Interviewer: What is the target?

Designer: A cupin domain-containing protein, or possibly one domain of it. The binder is a nanobody.

Interviewer: Here is the target sequence: MTVRKVTDFINGWFIGNFEPTMLKTSAFEASIKNYQSGAEENKHLHKVAEEITVVINGVVSFNDIIFKSGDIIHVSAGEIVKFRCLEKATTVVIKIPCVKGDKYEVNSS

And the starting nanobody: DVQLVESGGGLVQPGGSLRLSCAASESTFSKNIMAWYRQGPGEQRELVAVIESKGTTAYADSVKGRFTISRDNAKNMVYLLMSNLRPEDTAVYYCNRLKGGPWGQGTQVTVSS

Co-folded model of the target and the binder:
Amino acid sequence: MTVRKVTDFINGWFIGNFEPTMLKTSAFEASIKNYQSGAEENKHLHKVAEEITVVINGVVSFNDIIFKSGDIIHVSAGEIVKFRCLEKATTVVIKIPCVKGDKYEVNSS
Amino acid sequence: DVQLVESGGGLVQPGGSLRLSCAASESTFSKNIMAWYRQGPGEQRELVAVIESKGTTAYADSVKGRFTISRDNAKNMVYLLMSNLRPEDTAVYYCNRLKGGPWGQGTQVTVSS
Repeated sequence: MTVRKVTDFINGWFIGNFEPTMLKTSAFEASIKNYQSGAEENKHLHKVAEEITVVINGVVSFNDIIFKSGDIIHVSAGEIVKFRCLEKATTVVIKIPCVKGDKYEVNSS
Repeated sequence: DVQLVESGGGLVQPGGSLRLSCAASESTFSKNIMAWYRQGPGEQRELVAVIESKGTTAYADSVKGRFTISRDNAKNMVYLLMSNLRPEDTAVYYCNRLKGGPWGQGTQVTVSS
């Protein structure tokens, strides 16, 4: 049994095809994310990976739709999303498969 | 003291519209994300819409495209314009800051033919 803390990992990514990791695999990647109120991510998409986000606590929005504790959001490959944290939140993120450099920002003009 | 006064509810037919108002104290309102919640019969209170101090909004999926939240920062007022109302929207509507706090009495919205 090996025990580590989330803070030992880069940006909360604790499983995937990278270092450091708890388990090296390209099948998927997993992270725990902690956001402060007002945090946001620009519009983006993934060309290959699908993304599952589980809201553990707090309040967030994806594409201006509210999600809270217990909500599970599935984002398909190619789907454009905009994320905002409305109230301090913790999420678990799973991306399948684990693909390097698959996040593409979308300019909004 | 925190003061929240909701108003503007009533009886309306399906497809109708209502505009709710919420008067809040400056300490409750200023720089806070404001929100509307609703509680239907036998249900838990649910978050319906939010508006950040700078005006950015988000909505529950069930009301997106039908409801519009707005705020007047000079008057410490929050509004909810409800359009294309459905019987499922029947509830007591409450405003508060997103973090919560003491609740007002709410305002009843009833959608029935």

Where is the site?

Designer: Mostly on strands, around the target's I66, R84 and L86, with the loop residues N63 and D64 alongside. Numbering runs sequentially along each chain, not by an antibody scheme. Every structure and outcome here is predicted rather than measured. Each candidate is compared with the template, the best design so far.

Interviewer: What would you expect from K99→Y in the nanobody's CDR3?

Designer: Expect weaker binding, likely. Lysine only grazes the target's E87, while tyrosine rests against it. The added contact does not explain the decline, and the template stays.

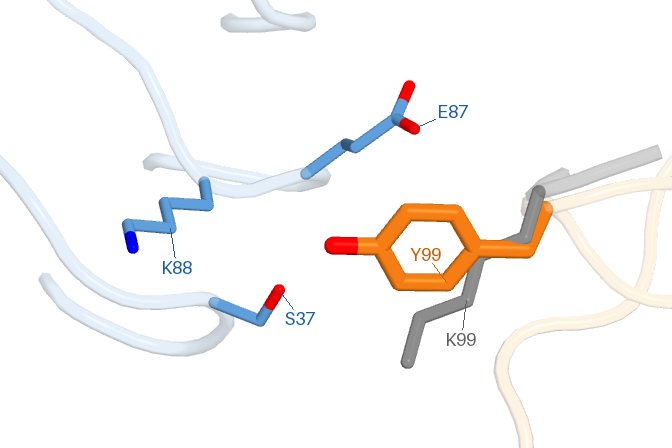
K99→Y near the target's S37, E87 and K88, with the old side chain gray, the new one orange and target residues blue. The close-ups each come from a single predicted structure, whose polar contacts are dashed; only those that persist from model to model count as bonds in the text.

Interviewer: What is the outlook for E52→S in CDR2?

Designer: Binding is likely impaired. Glutamate forms a salt bridge with the target's R84 and lies against its L86. Serine holds on to neither, presumably because it is too short.

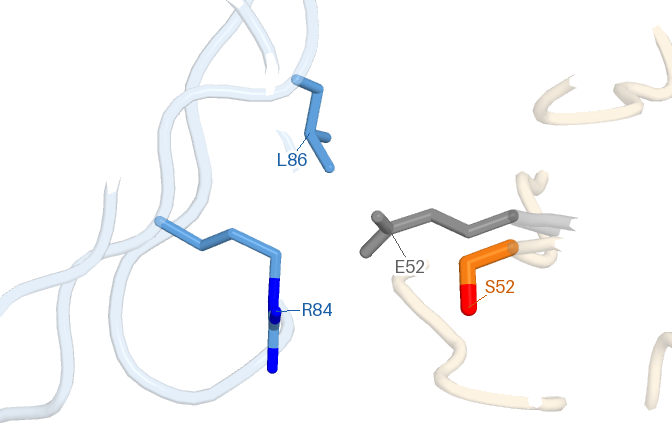
E52→S with the target's R84 and L86.

Interviewer: Does K99→Q improve, impair or maintain binding?

Designer: It likely maintains it. Both side chains just brush the target's E87, so the positive charge seems to contribute little. Ties leave the template unchanged.

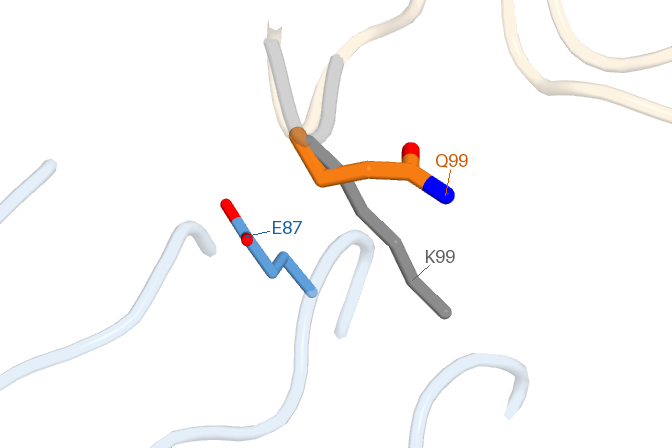
K99→Q beside the target's E87.

Interviewer: What would you expect from V50→Y in CDR2?

Designer: Expect much weaker binding. Valine nestles against the target's hydrophobic I66 and L86. With tyrosine there is no reliable pose, which suggests the space cannot take a large ring.

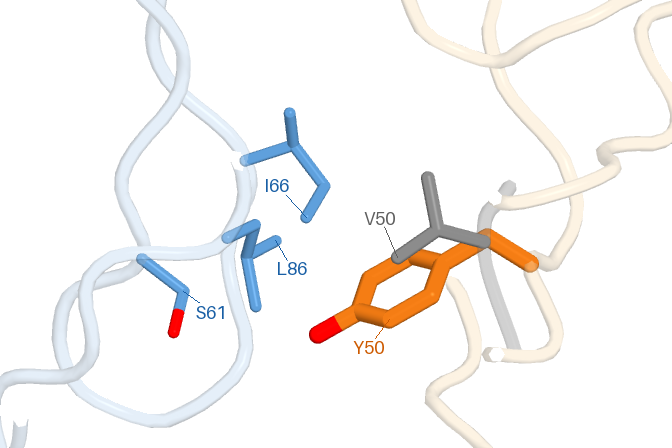
V50→Y with the target's S61, I66 and L86.

Interviewer: How should T57→Y in CDR2 compare with the template?

Designer: Likely comparable. Either residue hydrogen-bonds to the target's R84 through its own backbone, which may be why the side chain matters little.

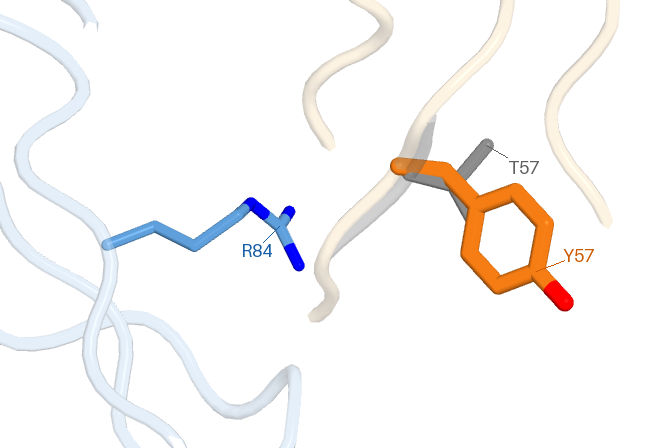
T57→Y beside the target's R84.

Interviewer: What is your estimate for K54→S, also in CDR2?

Designer: It likely maintains binding. Neither residue makes lasting contact with the target. Nearby, the binder's E52 takes over from T56 in leaning on the target's R84, with no evident net benefit.

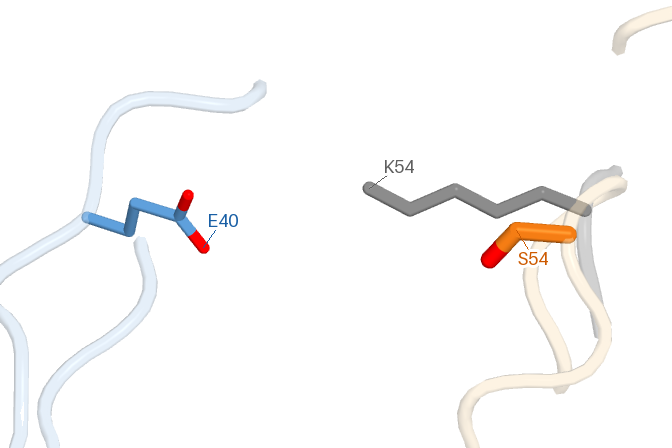
K54→S with the target's E40.

Interviewer: What would you expect from Y59→D + K99→Y?

Designer: Expect far weaker binding, with no dependable pose. In the template, CDR2's Y59 pairs backbone to backbone with the target's D64 and I66. Aspartate might disturb that pairing or repel D64, but K99→Y is already unfavorable alone, so the blame may be shared.

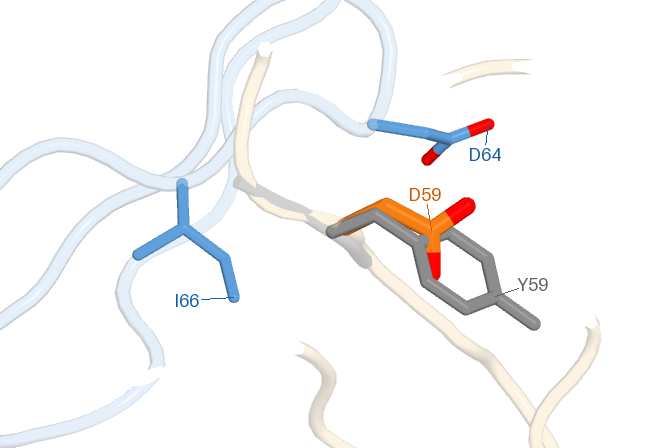
Y59→D with the target's D64 and I66.

Interviewer: What is the outlook for A58→W in CDR2?

Designer: Binding is likely severely impaired. Alanine sits against the target's D64 and I66, right beside the backbone pairing. Tryptophan yields no convincing pose, probably because its bulk holds the chains apart.

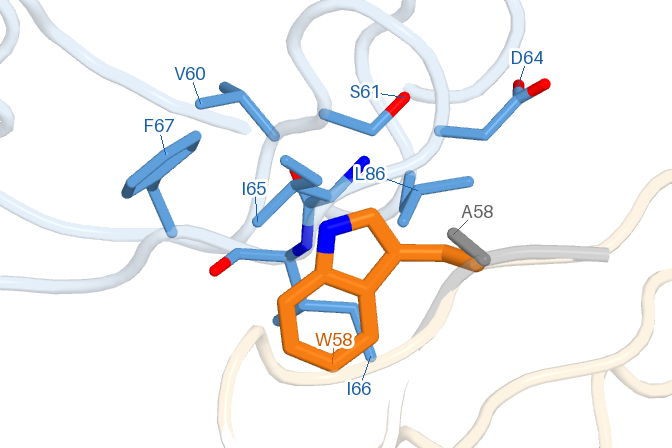
A58→W laid onto the template's pose, among the target's V60, S61, D64, I65, I66, F67 and L86.

Interviewer: How do you judge L98→R + K99→N in CDR3?

Designer: The pair likely impairs binding badly. L98 covers the target's V59 and L86, K99 skims its E87, and the candidate has no trustworthy pose. A charge on that hydrophobic patch is a plausible cause, though neither substitution is isolated.

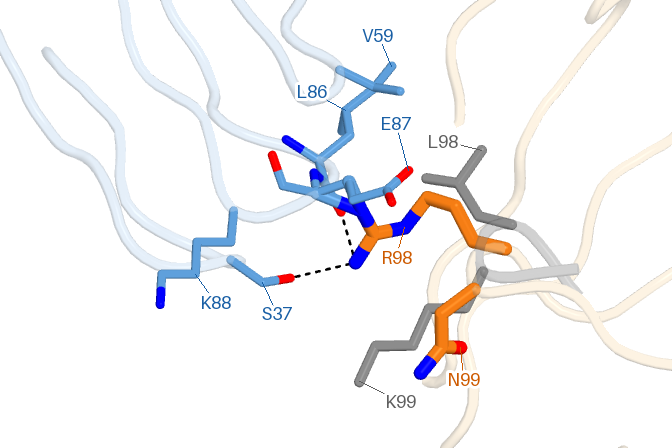
L98→R + K99→N with the target's S37, V59, L86, E87 and K88.

Interviewer: What would you expect from T56→K in CDR2?

Designer: Expect stronger binding, probably. Threonine only rests on the target's R84. Lysine keeps that contact and reaches the target's E40 to form a salt bridge, so length and charge both seem useful. This candidate becomes the template.

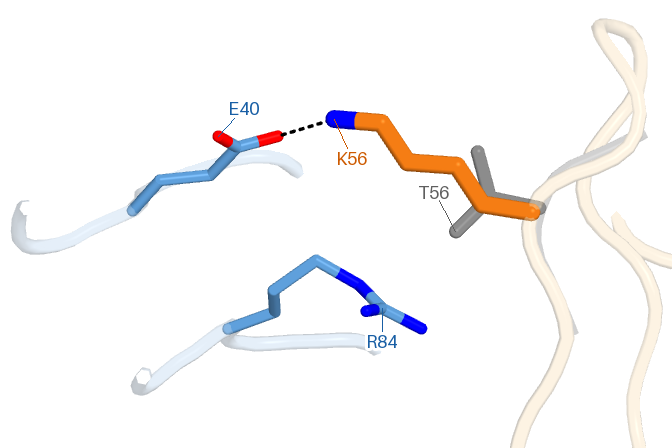
T56→K with the target's E40 and R84.

Interviewer: How should Y59→R + K99→F compare with it?

Designer: Likely much weaker. R59 keeps the backbone pairing with the target's D64 and I66, and F99 presses more fully on its E87. But the binder's framework loosens: D61 leaves the target's I65, and K64 loses both its hydrogen bond to the target's N63 backbone and its contact with D64. Either substitution could contribute.

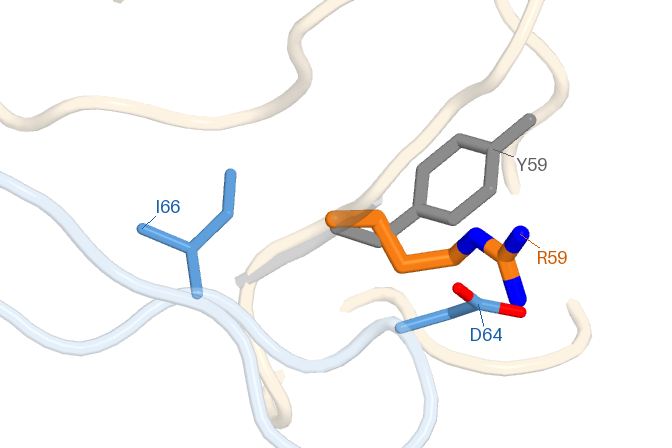
Y59→R with the target's D64 and I66.

Interviewer: Does E52→R improve, impair or maintain binding?

Designer: It likely impairs it greatly. The salt bridge to the target's R84 gives way to like charges in close quarters, and the contact with its L86 goes. The binder's K56 loses the target's E40 and also sits near R84, while T57 loses its hydrogen bond and K64 slips off the target's D64. Crowded positive charge probably unsettles the region.

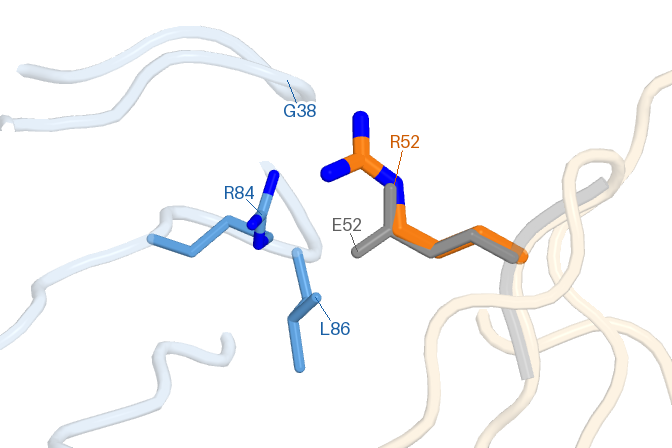
E52→R with the target's G38, R84 and L86.

Interviewer: What would you expect from I33→N in CDR1?

Designer: Expect stronger binding, probably. Isoleucine lies against the target's L86, whereas asparagine hydrogen-bonds to that residue's backbone. Satisfying a polar backbone group seems worth more than the hydrophobic contact, even though the binder's K64 comes away from the target's D64. N33 joins K56 in the template.

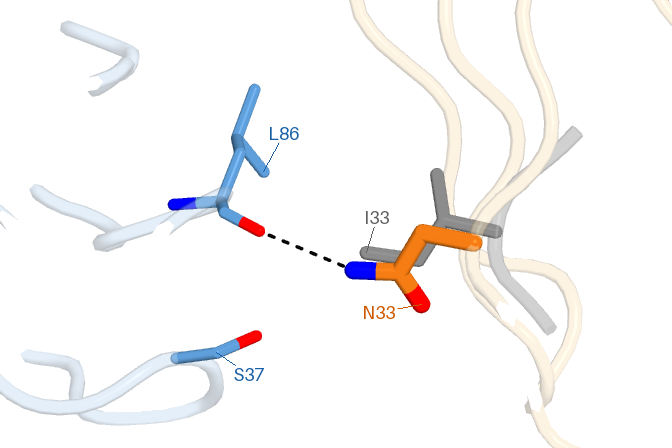
I33→N with the target's S37 and L86.

Interviewer: What is the outlook for N33→R + K99→S?

Designer: Binding is likely heavily impaired. R33 keeps the hydrogen bond to the target's L86, rests on that residue and adds a salt bridge with its E87, which S99 scarcely meets. However, the binder's L98 loses the target's V59. The contacts hardly explain so large a drop, and the two substitutions cannot be separated.

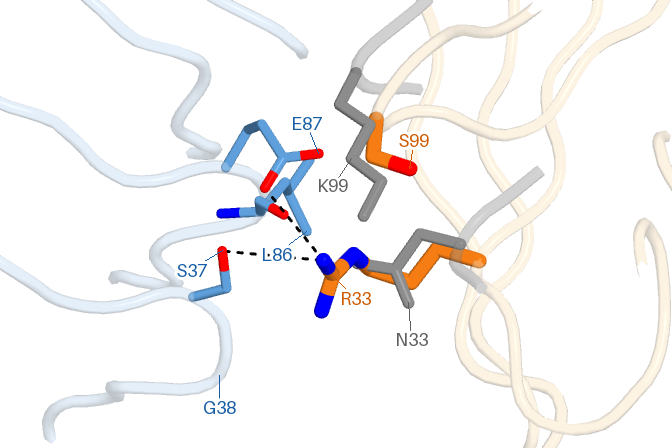
N33→R + K99→S with the target's S37, G38, L86 and E87.

Interviewer: What is your estimate for E52→Y?

Designer: It likely impairs binding sharply. Glutamate's contacts with the target's R84 and L86 give way to no credible pose at all. A broad, rigid ring may not fit where a slender chain does.

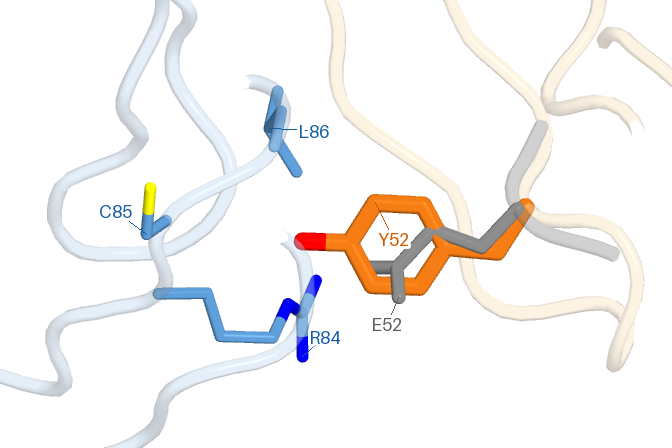
E52→Y with the target's R84, C85 and L86.

Interviewer: What would you expect from K31→R in CDR1?

Designer: Expect roughly unchanged binding. The charge is conserved, and neither side chain engages the target consistently.

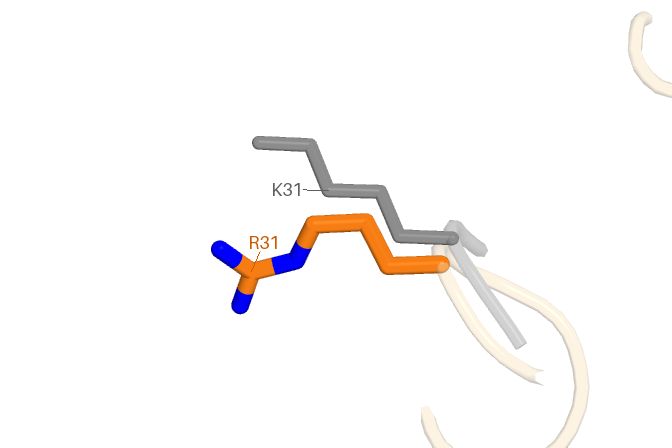
K31→R, with no target residue close enough to draw.

Interviewer: How should A58→G compare with the template?

Designer: Likely weaker. Without alanine's methyl group, the position only grazes the target's D64, I66 and R84. Glycine probably leaves a gap and loosens the backbone. Taken with tryptophan, this suggests a space sized for a small side chain.

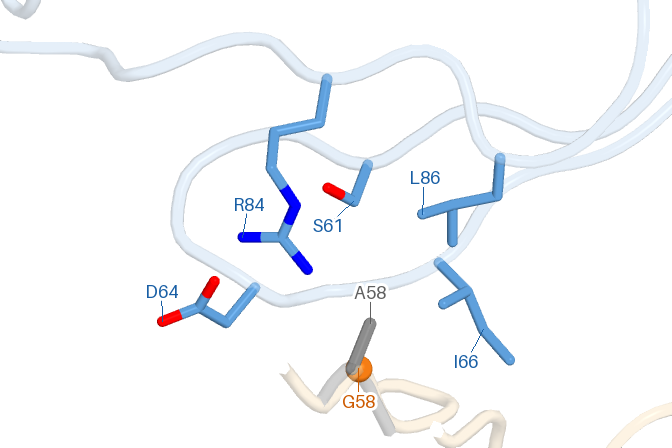
A58→G with the target's S61, D64, I66, R84 and L86.

Interviewer: Does E52→Q improve, impair or maintain binding?

Designer: It likely maintains it. Glutamine gives up the salt bridge to the target's R84, but stays on its L86 and hydrogen-bonds to its C85 backbone. The binder's K64 regains the target's D64, while T57 loses its bond to R84 and K56 sits near R84's like charge. The negative charge at 52 appears replaceable, and the template stays.

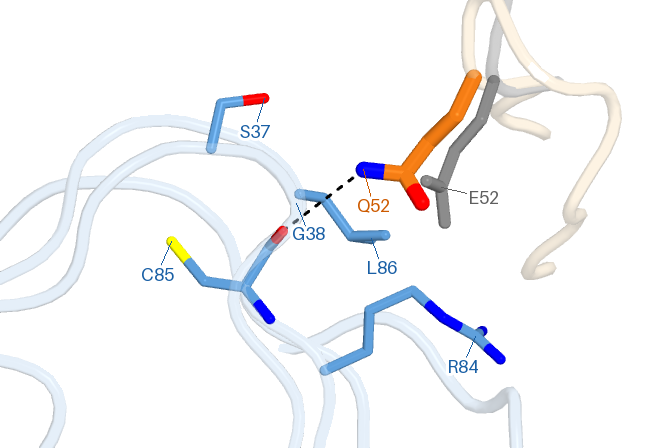
E52→Q with the target's S37, G38, R84, C85 and L86.

Interviewer: What would you expect from E52→M + Y59→F?

Designer: Expect stronger binding, probably. Methionine drops the salt bridge but stays on the target's L86, a natural partner for a hydrophobic chain. Phenylalanine preserves the backbone pairing with the target's D64 and I66. The binder's K64 regains D64 but loses its bond to the target's N63, T57 loses its bond to the target's R84, and K56 lies near that arginine's charge. Such mixed changes do not fully explain the gain, and neither substitution can claim it alone. Both enter the template.

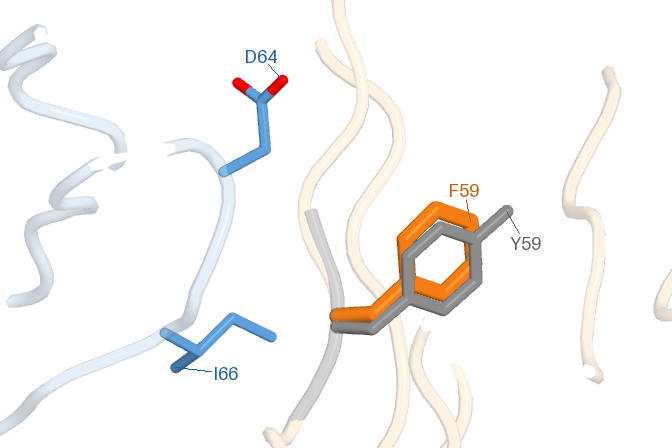
Y59→F with the target's D64 and I66.

Interviewer: Which design comes out best overall?

Designer: That one, carrying I33→N + E52→M + T56→K + Y59→F. It is predicted to bind far better than the starting nanobody, with a confidently modelled interface.

Its sequence is: DVQLVESGGGLVQPGGSLRLSCAASESTFSKNNMAWYRQGPGEQRELVAVIMSKGKTAFADSVKGRFTISRDNAKNMVYLLMSNLRPEDTAVYYCNRLKGGPWGQGTQVTVSS

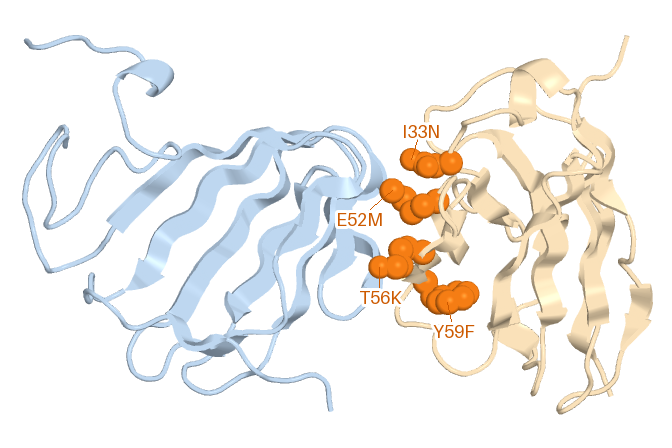
The whole final complex, with the target pale blue, the binder pale orange and side chains that differ from the start as orange spheres.

Interviewer: So what does this target want from a binder?

Designer: The predictions favor hydrophobic cover for the target's I66 and L86, supplied by the binder's L47, V50, M52 and L98. Beside that, they favor alanine at 58 and an aromatic residue at 59, whose backbone pairs with the target's D64 and I66. The framework's D61 and K64 extend the contact onto the target's I65.

At binder position 52, a medium-length, flexible chain that reaches the target's L86 does best. At 33, asparagine is favored, bonding to the target's L86 backbone and, in the final model, its S37. Lysine is favored at 56, although the final model shows it resting on the target's R84 without the earlier bridge to E40. Binder positions 31, 54 and 57 tolerate the substitutions tried.

The predictions argue against large rings at binder positions 50, 52 and 58, serine or arginine at 52, glycine at 58 and tyrosine at 99. Charged residues at 33, 59 and 98 are suspect too, though they appear only in paired substitutions.